# Shaping an antibody interface against an ESAT-6-like protein

The target, an ESAT-6-like protein from Actinomycetes: MAGMIGLDVEQVNALGDKLNHGAQEIKELVQKLNAALNGVQWKGTDGDKFRDEWHHQHVTQLNKVADALQHAGQTAKKNAQNQQQTSSAL

The starting binder, an antibody Fv: VH: QVQLVQSGAEVKKPGASVKVSCKASGYTLTSNSLNWVRQAPGQGLEWMGWINPSNGNTDYAQKVQGRVTMTADTSTSTAYMDLRSLRSDDTAVYYCARTRYYSGSLVYDVWGQGTTVTVSS VL: DIVMTQTPLSLSVTPGQPASISCKSSQSVIDILGITLLYWYLQKPGQPPQLLIYEVSNRFSGVPDRFSGSGSGTDFTLKISRVEAEDVGIYYCMQDRNLPVTFGQGTKVEIK

Predicted structure:
Amino acid sequence: MAGMIGLDVEQVNALGDKLNHGAQEIKELVQKLNAALNGVQWKGTDGDKFRDEWHHQHVTQLNKVADALQHAGQTAKKNAQNQQQTSSAL
Amino acid sequence: QVQLVQSGAEVKKPGASVKVSCKASGYTLTSNSLNWVRQAPGQGLEWMGWINPSNGNTDYAQKVQGRVTMTADTSTSTAYMDLRSLRSDDTAVYYCARTRYYSGSLVYDVWGQGTTVTVSS
Amino acid sequence: DIVMTQTPLSLSVTPGQPASISCKSSQSVIDILGITLLYWYLQKPGQPPQLLIYEVSNRFSGVPDRFSGSGSGTDFTLKISRVEAEDVGIYYCMQDRNLPVTFGQGTKVEIK
């Protein structure tokens, strides 16, 4: 039964857009937190350690999450496009 | 002045282990992450992994995952890279390098002098 | 992994003449903060690497102004406006956007 083909394509494409949007929201959040960190006068070893951990560990992991969401969004949109082409070809 | 001083050259047989030390001076070891980078003879630079000396967190390159352990001893201001199950293609100069937050990004601002490890039958 | 490709791999330069080294990344090296994590290192004969350029175009402390970096997207260039004898060595581009950190193959610069 392929009765949902047109609806499935639209829903999958919308999911792709939401995943891409989620990736962008993460980027904006991390940029806000980084700006807050940069605005703090935090001298000495503890400040150096915090900035190192922020950039090496937390920003790196958030990069991975944003990349994964963006990739998933692009995959969903590609799948929707392929399904639409198949349906149009009949 | 900030320095990283590494242990001396090592000659090993295949299947053995090597532990290279990297002693920090002129700064607090726990303030910065430390990277290990190697260079096979006539070859380019290969990143092996890094350690956060303050909490012991590490991340290793997949090529050496399972054979490498990076540690830090804050009481002696010394980091270590232990590479096990040595193979001939582990022959290289091994460098430690400090990461420093500098003007908005992380840079490798100080490097050790290098430790030559030769793996031969 | 992000593959960093340098050209040329070897460069022979008359003293006082310019040199130019290309580095191409297999994908974007812009992080979540919008920073382009592209670096240049020089390894002089018998020495460990030393940082020259961070974030594409910024000279590290003590680096002479004859060194300049540029680029955008995935294409980056290091230029030496007038090569001096002390500039001999192997130049590496590096990305720190994704783990593993990866280097280009290196460009050996010699005086002819």

The site is helical. The heavy chain mainly covers the polar stretch from Thr45 to Gln57, which includes Asp52, Glu53, His55 and His56. The light chain meets a hydrophobic patch around Ile26, Val30 and Val59, bordered by polar and charged residues.

Binder residues carry the prefix H: (heavy) or L: (light), and target residues have none. Numbering is sequential along each chain. All structures and binding changes here are computational predictions rather than experimental observations.

## Design 1: H:N57A and L:I30L

H:Asn57, in CDR-H2, hydrogen-bonds to Gln57, while L:Ile30, in CDR-L1, has no lasting target contact. The double mutant ranks about level with the start and is not kept. Alanine only brushes Gln57 and leucine finds no partner, suggesting that the lost hydrogen bond contributes little.

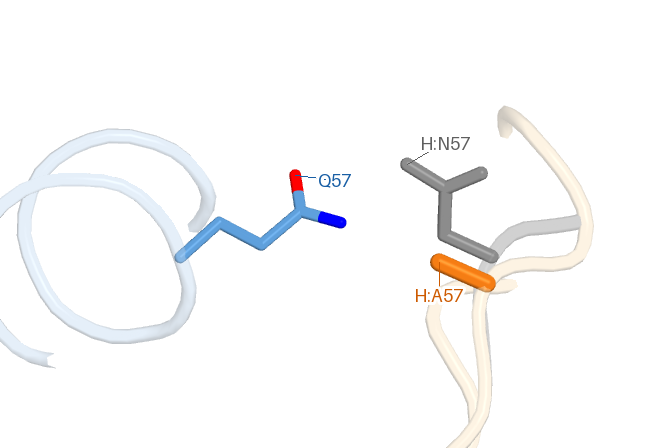
H:N57A beside Gln57, with the old side chain gray, the new one orange and the target residue blue. Dashes in these pictures mark polar contacts in a single prediction; only those that persist from model to model count as bonds in the text.

## Design 2: H:S33G and H:S103G

H:Ser33, in CDR-H1, hydrogen-bonds to Asp52 through both backbone and side chain, and also bonds to and rests against His56. H:Ser103, in CDR-H3, makes no steady contact. Predicted affinity is lower, so both serines stay. The mutant cannot be placed reliably on the target. Loss of the H:Ser33 hydroxyl or added loop flexibility from either glycine could be responsible.

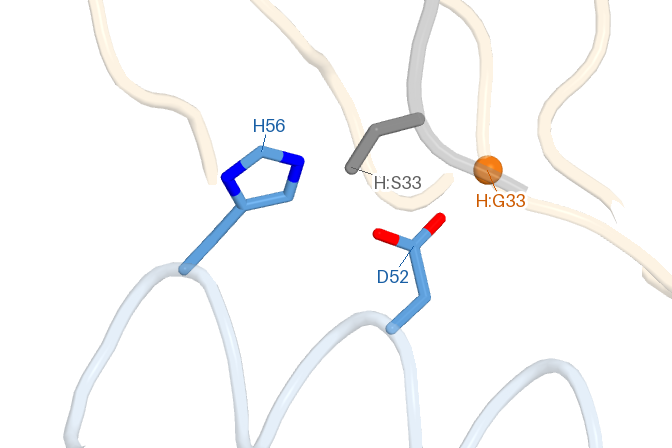
H:S33G with target Asp52 and His56.

## Design 3: H:L106I and L:D31N

H:Leu106, in CDR-H3, lies against His55 and His56, and L:Asp31, in CDR-L1, grazes Val59 and Asn63. The pair ranks better and becomes the best design so far. Both new residues keep these contacts. Elsewhere, H:Thr99 gains a hydrogen bond to Asp52 and L:Ile32 loses its packing against Leu62. Altered branching or removal of a charge may settle the loops differently, but neither mutation can be credited alone.

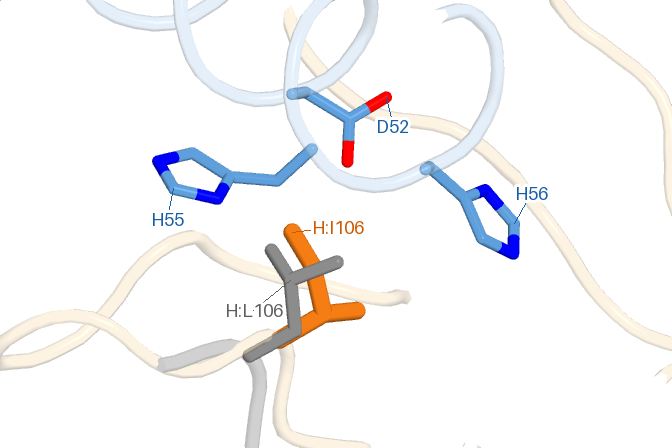
H:L106I with target Asp52, His55 and His56.

## Design 4: H:N32H

H:Asn32, in CDR-H1, makes only glancing contact with Asp52. The histidine variant is predicted to bind more tightly and is carried forward. Its contact with Asp52 is just as faint, so the contacts do not explain the gain.

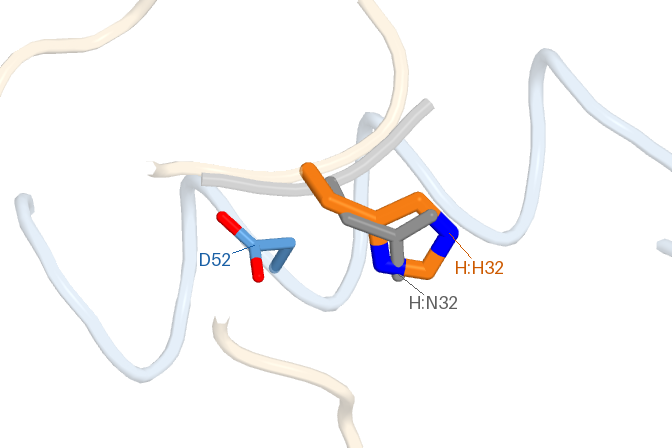
H:N32H beside target Asp52.

## Design 5: H:W50N and H:I106Q

H:Trp50, in CDR-H2, covers His56 and Gln57, while H:Ile106 presses against His55 and His56. This design scores far below the best design so far and is dropped. No dependable binding orientation emerges. The histidine rings probably favor nonpolar cover, which two amides supply poorly, although the share due to each mutation is unknown.

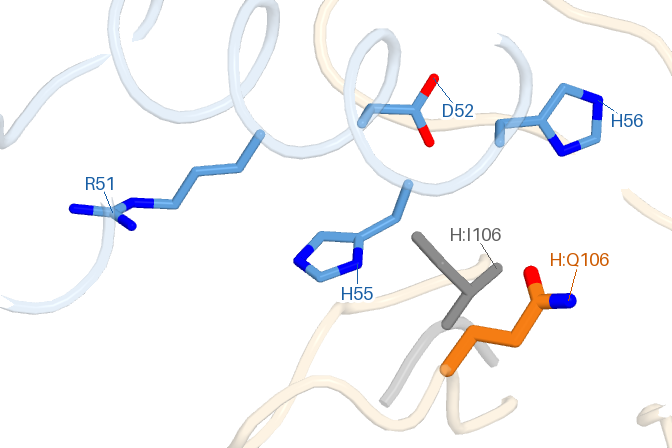
H:I106Q with target Arg51, Asp52, His55 and His56.

## Design 6: H:T28A and L:R97G

H:Thr28, in CDR-H1, lightly touches Thr45 at this stage, and L:Arg97, in CDR-L3, forms a salt bridge with Asp67. Together the mutations are expected to hurt greatly, and neither is kept.

Alanine loses Thr45, and glycine trades the salt bridge for a backbone hydrogen bond to Asn63. Meanwhile H:Asp59 forms a salt bridge with Lys64, L:Leu99 rests against that lysine, and L:Asn98 bonds to Asn63. These gains apparently cannot offset the losses: new contacts need not mean a better interface.

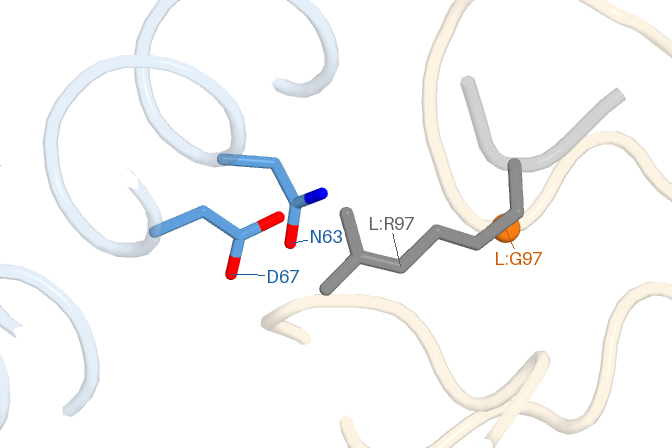
L:R97G with target Asn63 and Asp67.

## Design 7: H:H32R and L:R97Y

H:His32 skims Asp52, and L:Arg97 pairs with Asp67. The mutant ranks far worse and is set aside. Its placement is too uncertain to assign contacts. Tyrosine, like glycine, offers Asp67 no positive charge, which may explain both results, but each comes with a second mutation that could also contribute.

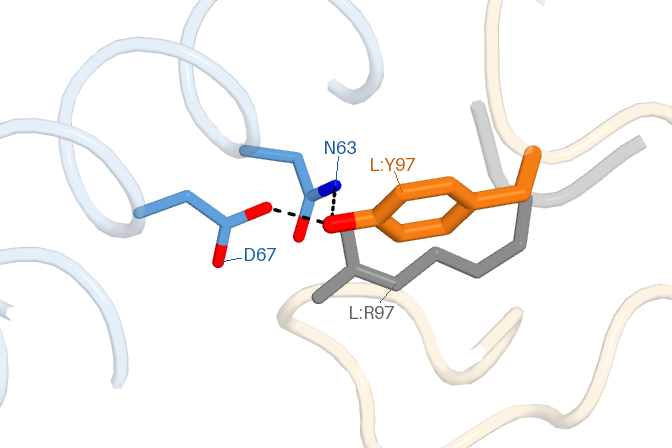
L:R97Y with target Asn63 and Asp67.

## Design 8: H:S31A and L:G34D

H:Ser31, in CDR-H1, rests against Lys49, while L:Gly34, in CDR-L1, has no regular partner. Predicted affinity is higher, and both mutations join the best design so far.

L:Asp34 makes a salt bridge with Lys27 and a hydrogen bond to Gln31. H:Ala31 lightly contacts Thr45, Asp48, Lys49 and Asp52. Matching a charge at the rim of the hydrophobic patch is a plausible source of the gain, though the aspartate is not tested alone.

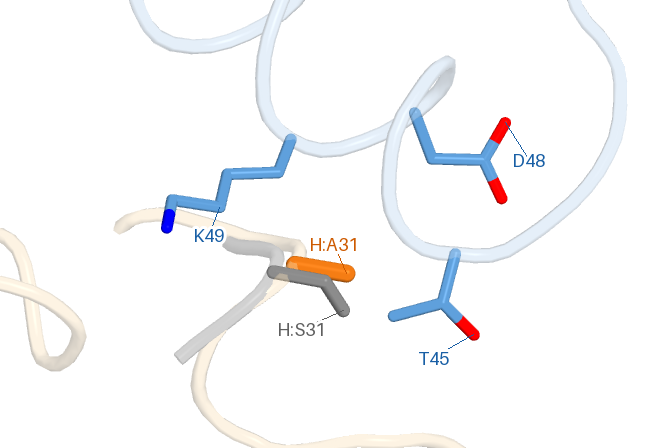
H:S31A with target Thr45, Asp48 and Lys49.

## Design 9: H:A31I and L:L33R

H:Ala31 has the light contacts just described, and L:Leu33, in CDR-L1, nestles among Val30, Gln31, Asn34 and Val59. The variant is predicted to bind far more weakly and is discarded.

Isoleucine lies against Thr45 and Asp48, while H:Thr28 loses its packing on Thr45. Arginine keeps Asn34 and Val59 but leaves Val30 and Gln31, reaching over to hydrogen-bond with His55, as H:Tyr101 now also does. L:Ile32 loses its backbone bond to Gln31. A charge on the hydrophobic patch, crowding near Thr45, or both may be the cause.

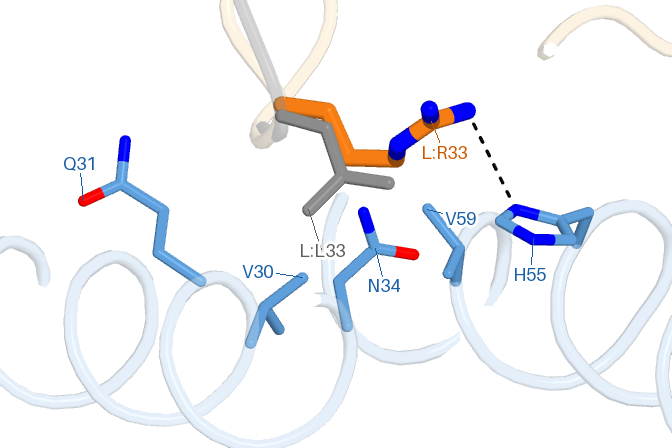
L:L33R with target Val30, Gln31, Asn34, His55 and Val59.

## Design 10: H:S33K

H:Ser33 holds Asp52 through backbone and side-chain hydrogen bonds and sits against His56. Lysine ranks far worse, so serine stays.

Lysine still contacts His56 and bonds to its backbone and to Gln57, but the bonds to Asp52 disappear. So do those from H:Thr99 to Asp52, H:Ser54 to Glu53 and H:Asn52 to Gln57. Despite the nearby acids, it forms no salt bridge. It seems too long for this spot and disturbs the surrounding network.

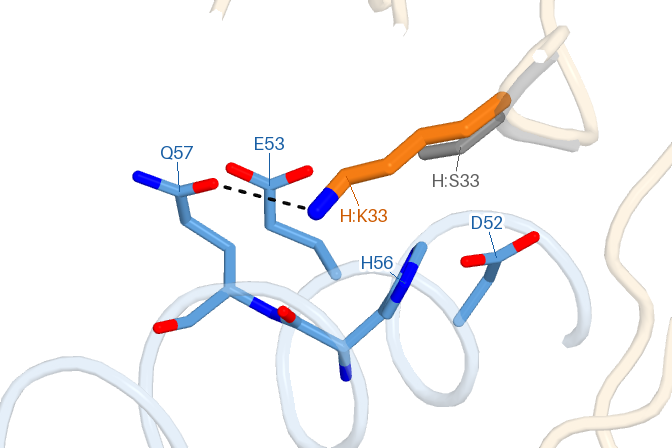
H:S33K with target Asp52, Glu53, His56 and Gln57.

## Design 11: L:I32G

L:Ile32, in CDR-L1, fits against Ile26, Lys27, Val30 and Asn63, and its backbone bonds to Gln31 and Asn63. With glycine, predicted affinity is far lower, and isoleucine is retained. No trustworthy bound arrangement is found. The branched side chain probably serves as a hydrophobic anchor and may also hold the backbone in position for hydrogen bonding.

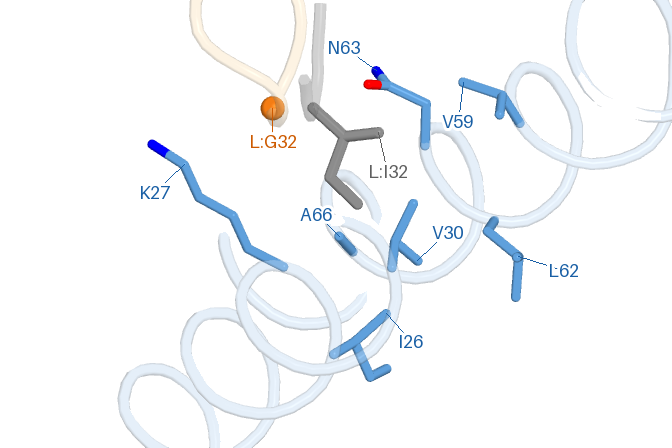
L:I32G overlaid on the earlier design's pose, with target Ile26, Lys27, Val30, Val59, Leu62, Asn63 and Ala66.

## Design 12: H:G104K

H:Gly104, in CDR-H3, has no persistent target contact. The lysine variant scores above the best design so far and replaces it. Lysine merely brushes His55, too little to explain the result. Reduced loop flexibility or longer-range attraction to the target's acidic residues might contribute.

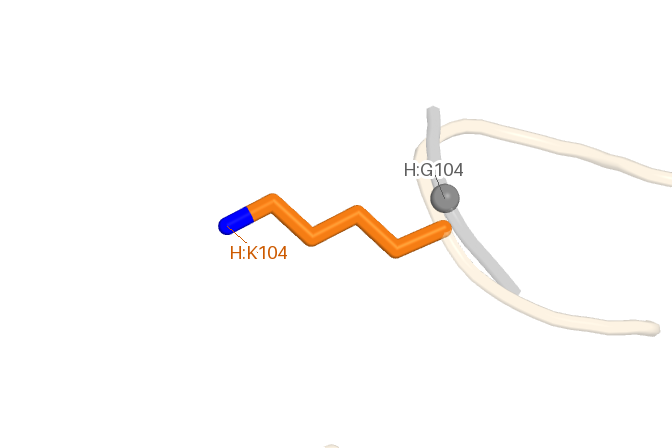
H:G104K, with no target residue close enough to be drawn.

## Design 13: H:Y108R

H:Tyr108, also in CDR-H3, does not steadily engage the target. Arginine is expected to hurt binding and is not adopted. It grazes His56, and H:Tyr101 gains a hydrogen bond to Asn38, so the contacts leave the decline unexplained. The tyrosine may support the loop from within the antibody.

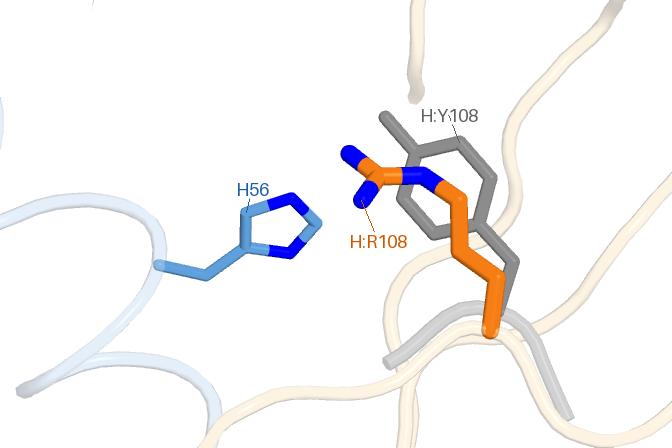
H:Y108R beside target His56.

## Design 14: H:S54N and H:N57V

In CDR-H2, H:Ser54 lies against Lys49 and hydrogen-bonds to Glu53, while H:Asn57 now only skims Gln57. Predicted affinity is essentially unchanged, and neither mutation is kept.

H:Asn54 reproduces the serine's contacts, and H:Val57 settles against Gln57. H:Ala31 gains packing with Lys49 and H:Asn52 with Glu53, while H:Asn55 bonds to Gln57. These additions on a polar surface may only repay the cost of displacing water.

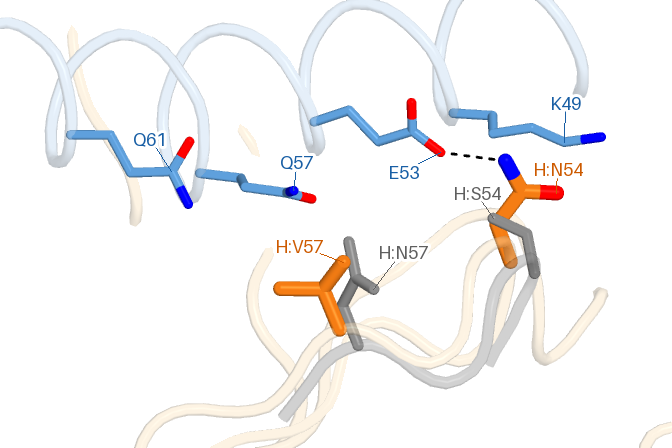
H:S54N and H:N57V with target Lys49, Glu53, Gln57 and Gln61.

## Design 15: H:N57V

Here H:Asn57, with its faint contact to Gln57, changes alone. The design ranks about the same as the best design so far, which stays in place. Valine touches Gln57 just as lightly. Together with the earlier alanine, this suggests a tolerant position.

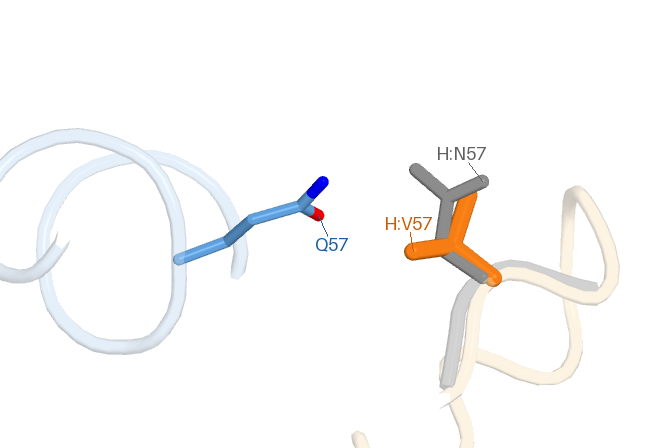
H:N57V beside target Gln57.

## Design 16: H:S33R and H:K104H

H:Ser33 bonds to Asp52 and rests on His56, while H:Lys104 brushes His55. The pair scores far below the best design so far and is rejected.

Arginine contacts His56 and bonds to Gln57 but loses Asp52, and H:His104 has no steady partner. The H:Ser54 bond to Glu53 also goes, along with the packing of H:Trp50 against Gln57 and L:Leu99 against Thr60. The resemblance to H:S33K suggests another oversized side chain, though losing H:Lys104 may add to the cost.

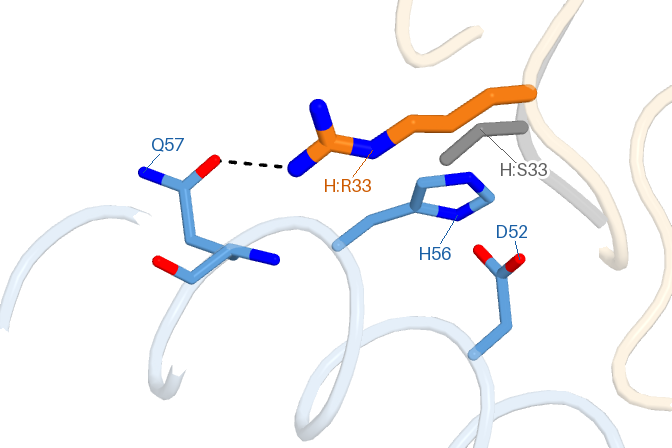
H:S33R with target Asp52, His56 and Gln57.

## The best design overall

Design 12 is the best overall: VH: QVQLVQSGAEVKKPGASVKVSCKASGYTLTAHSLNWVRQAPGQGLEWMGWINPSNGNTDYAQKVQGRVTMTADTSTSTAYMDLRSLRSDDTAVYYCARTRYYSKSIVYDVWGQGTTVTVSS VL: DIVMTQTPLSLSVTPGQPASISCKSSQSVINILDITLLYWYLQKPGQPPQLLIYEVSNRFSGVPDRFSGSGSGTDFTLKISRVEAEDVGIYYCMQDRNLPVTFGQGTKVEIK

It carries H:S31A, H:N32H, H:G104K, H:L106I, L:D31N and L:G34D. It ranks far better than the start, and its interface is predicted with moderate confidence.

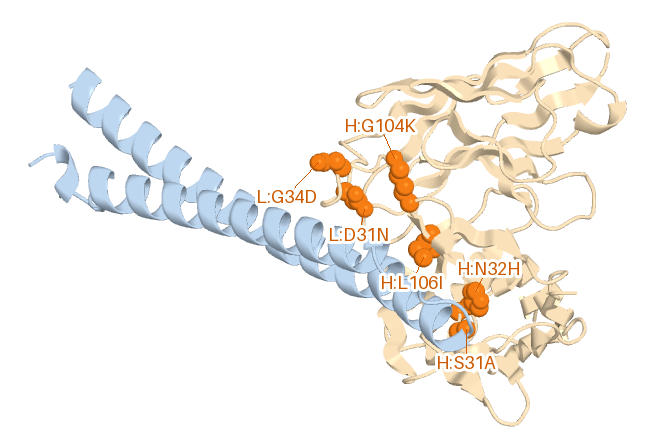
The final complex, with the target pale blue, the binder pale orange and side chains that differ from the start as orange spheres.

## What this target wants from a binder

On the heavy chain, the predictions favor a small hydrogen-bonding residue at H:Ser33, facing Asp52, supported by the polar contacts of H:Thr99, H:Asn52 and H:Ser54. Around His55 and His56 they favor aromatic or aliphatic cover from H:Trp50 and H:Ile106, alongside the untested H:Tyr101. H:His32, H:Lys104 and H:Tyr108 are preferred for reasons the contacts do not reveal.

On the light chain, the predictions favor a branched hydrophobic anchor at L:Ile32. Paired mutations also point, less firmly, to a hydrophobic L:Leu33 and to complementary charges on either side: L:Asp34 for Lys27 and L:Arg97 for Asp67.

The clearest changes to avoid are long, positively charged replacements for H:Ser33 and removal of the L:Ile32 side chain. The predictions also disfavor designs that make the hydrophobic contacts polar or give up the salt bridge to Asp67, even when new contacts appear elsewhere.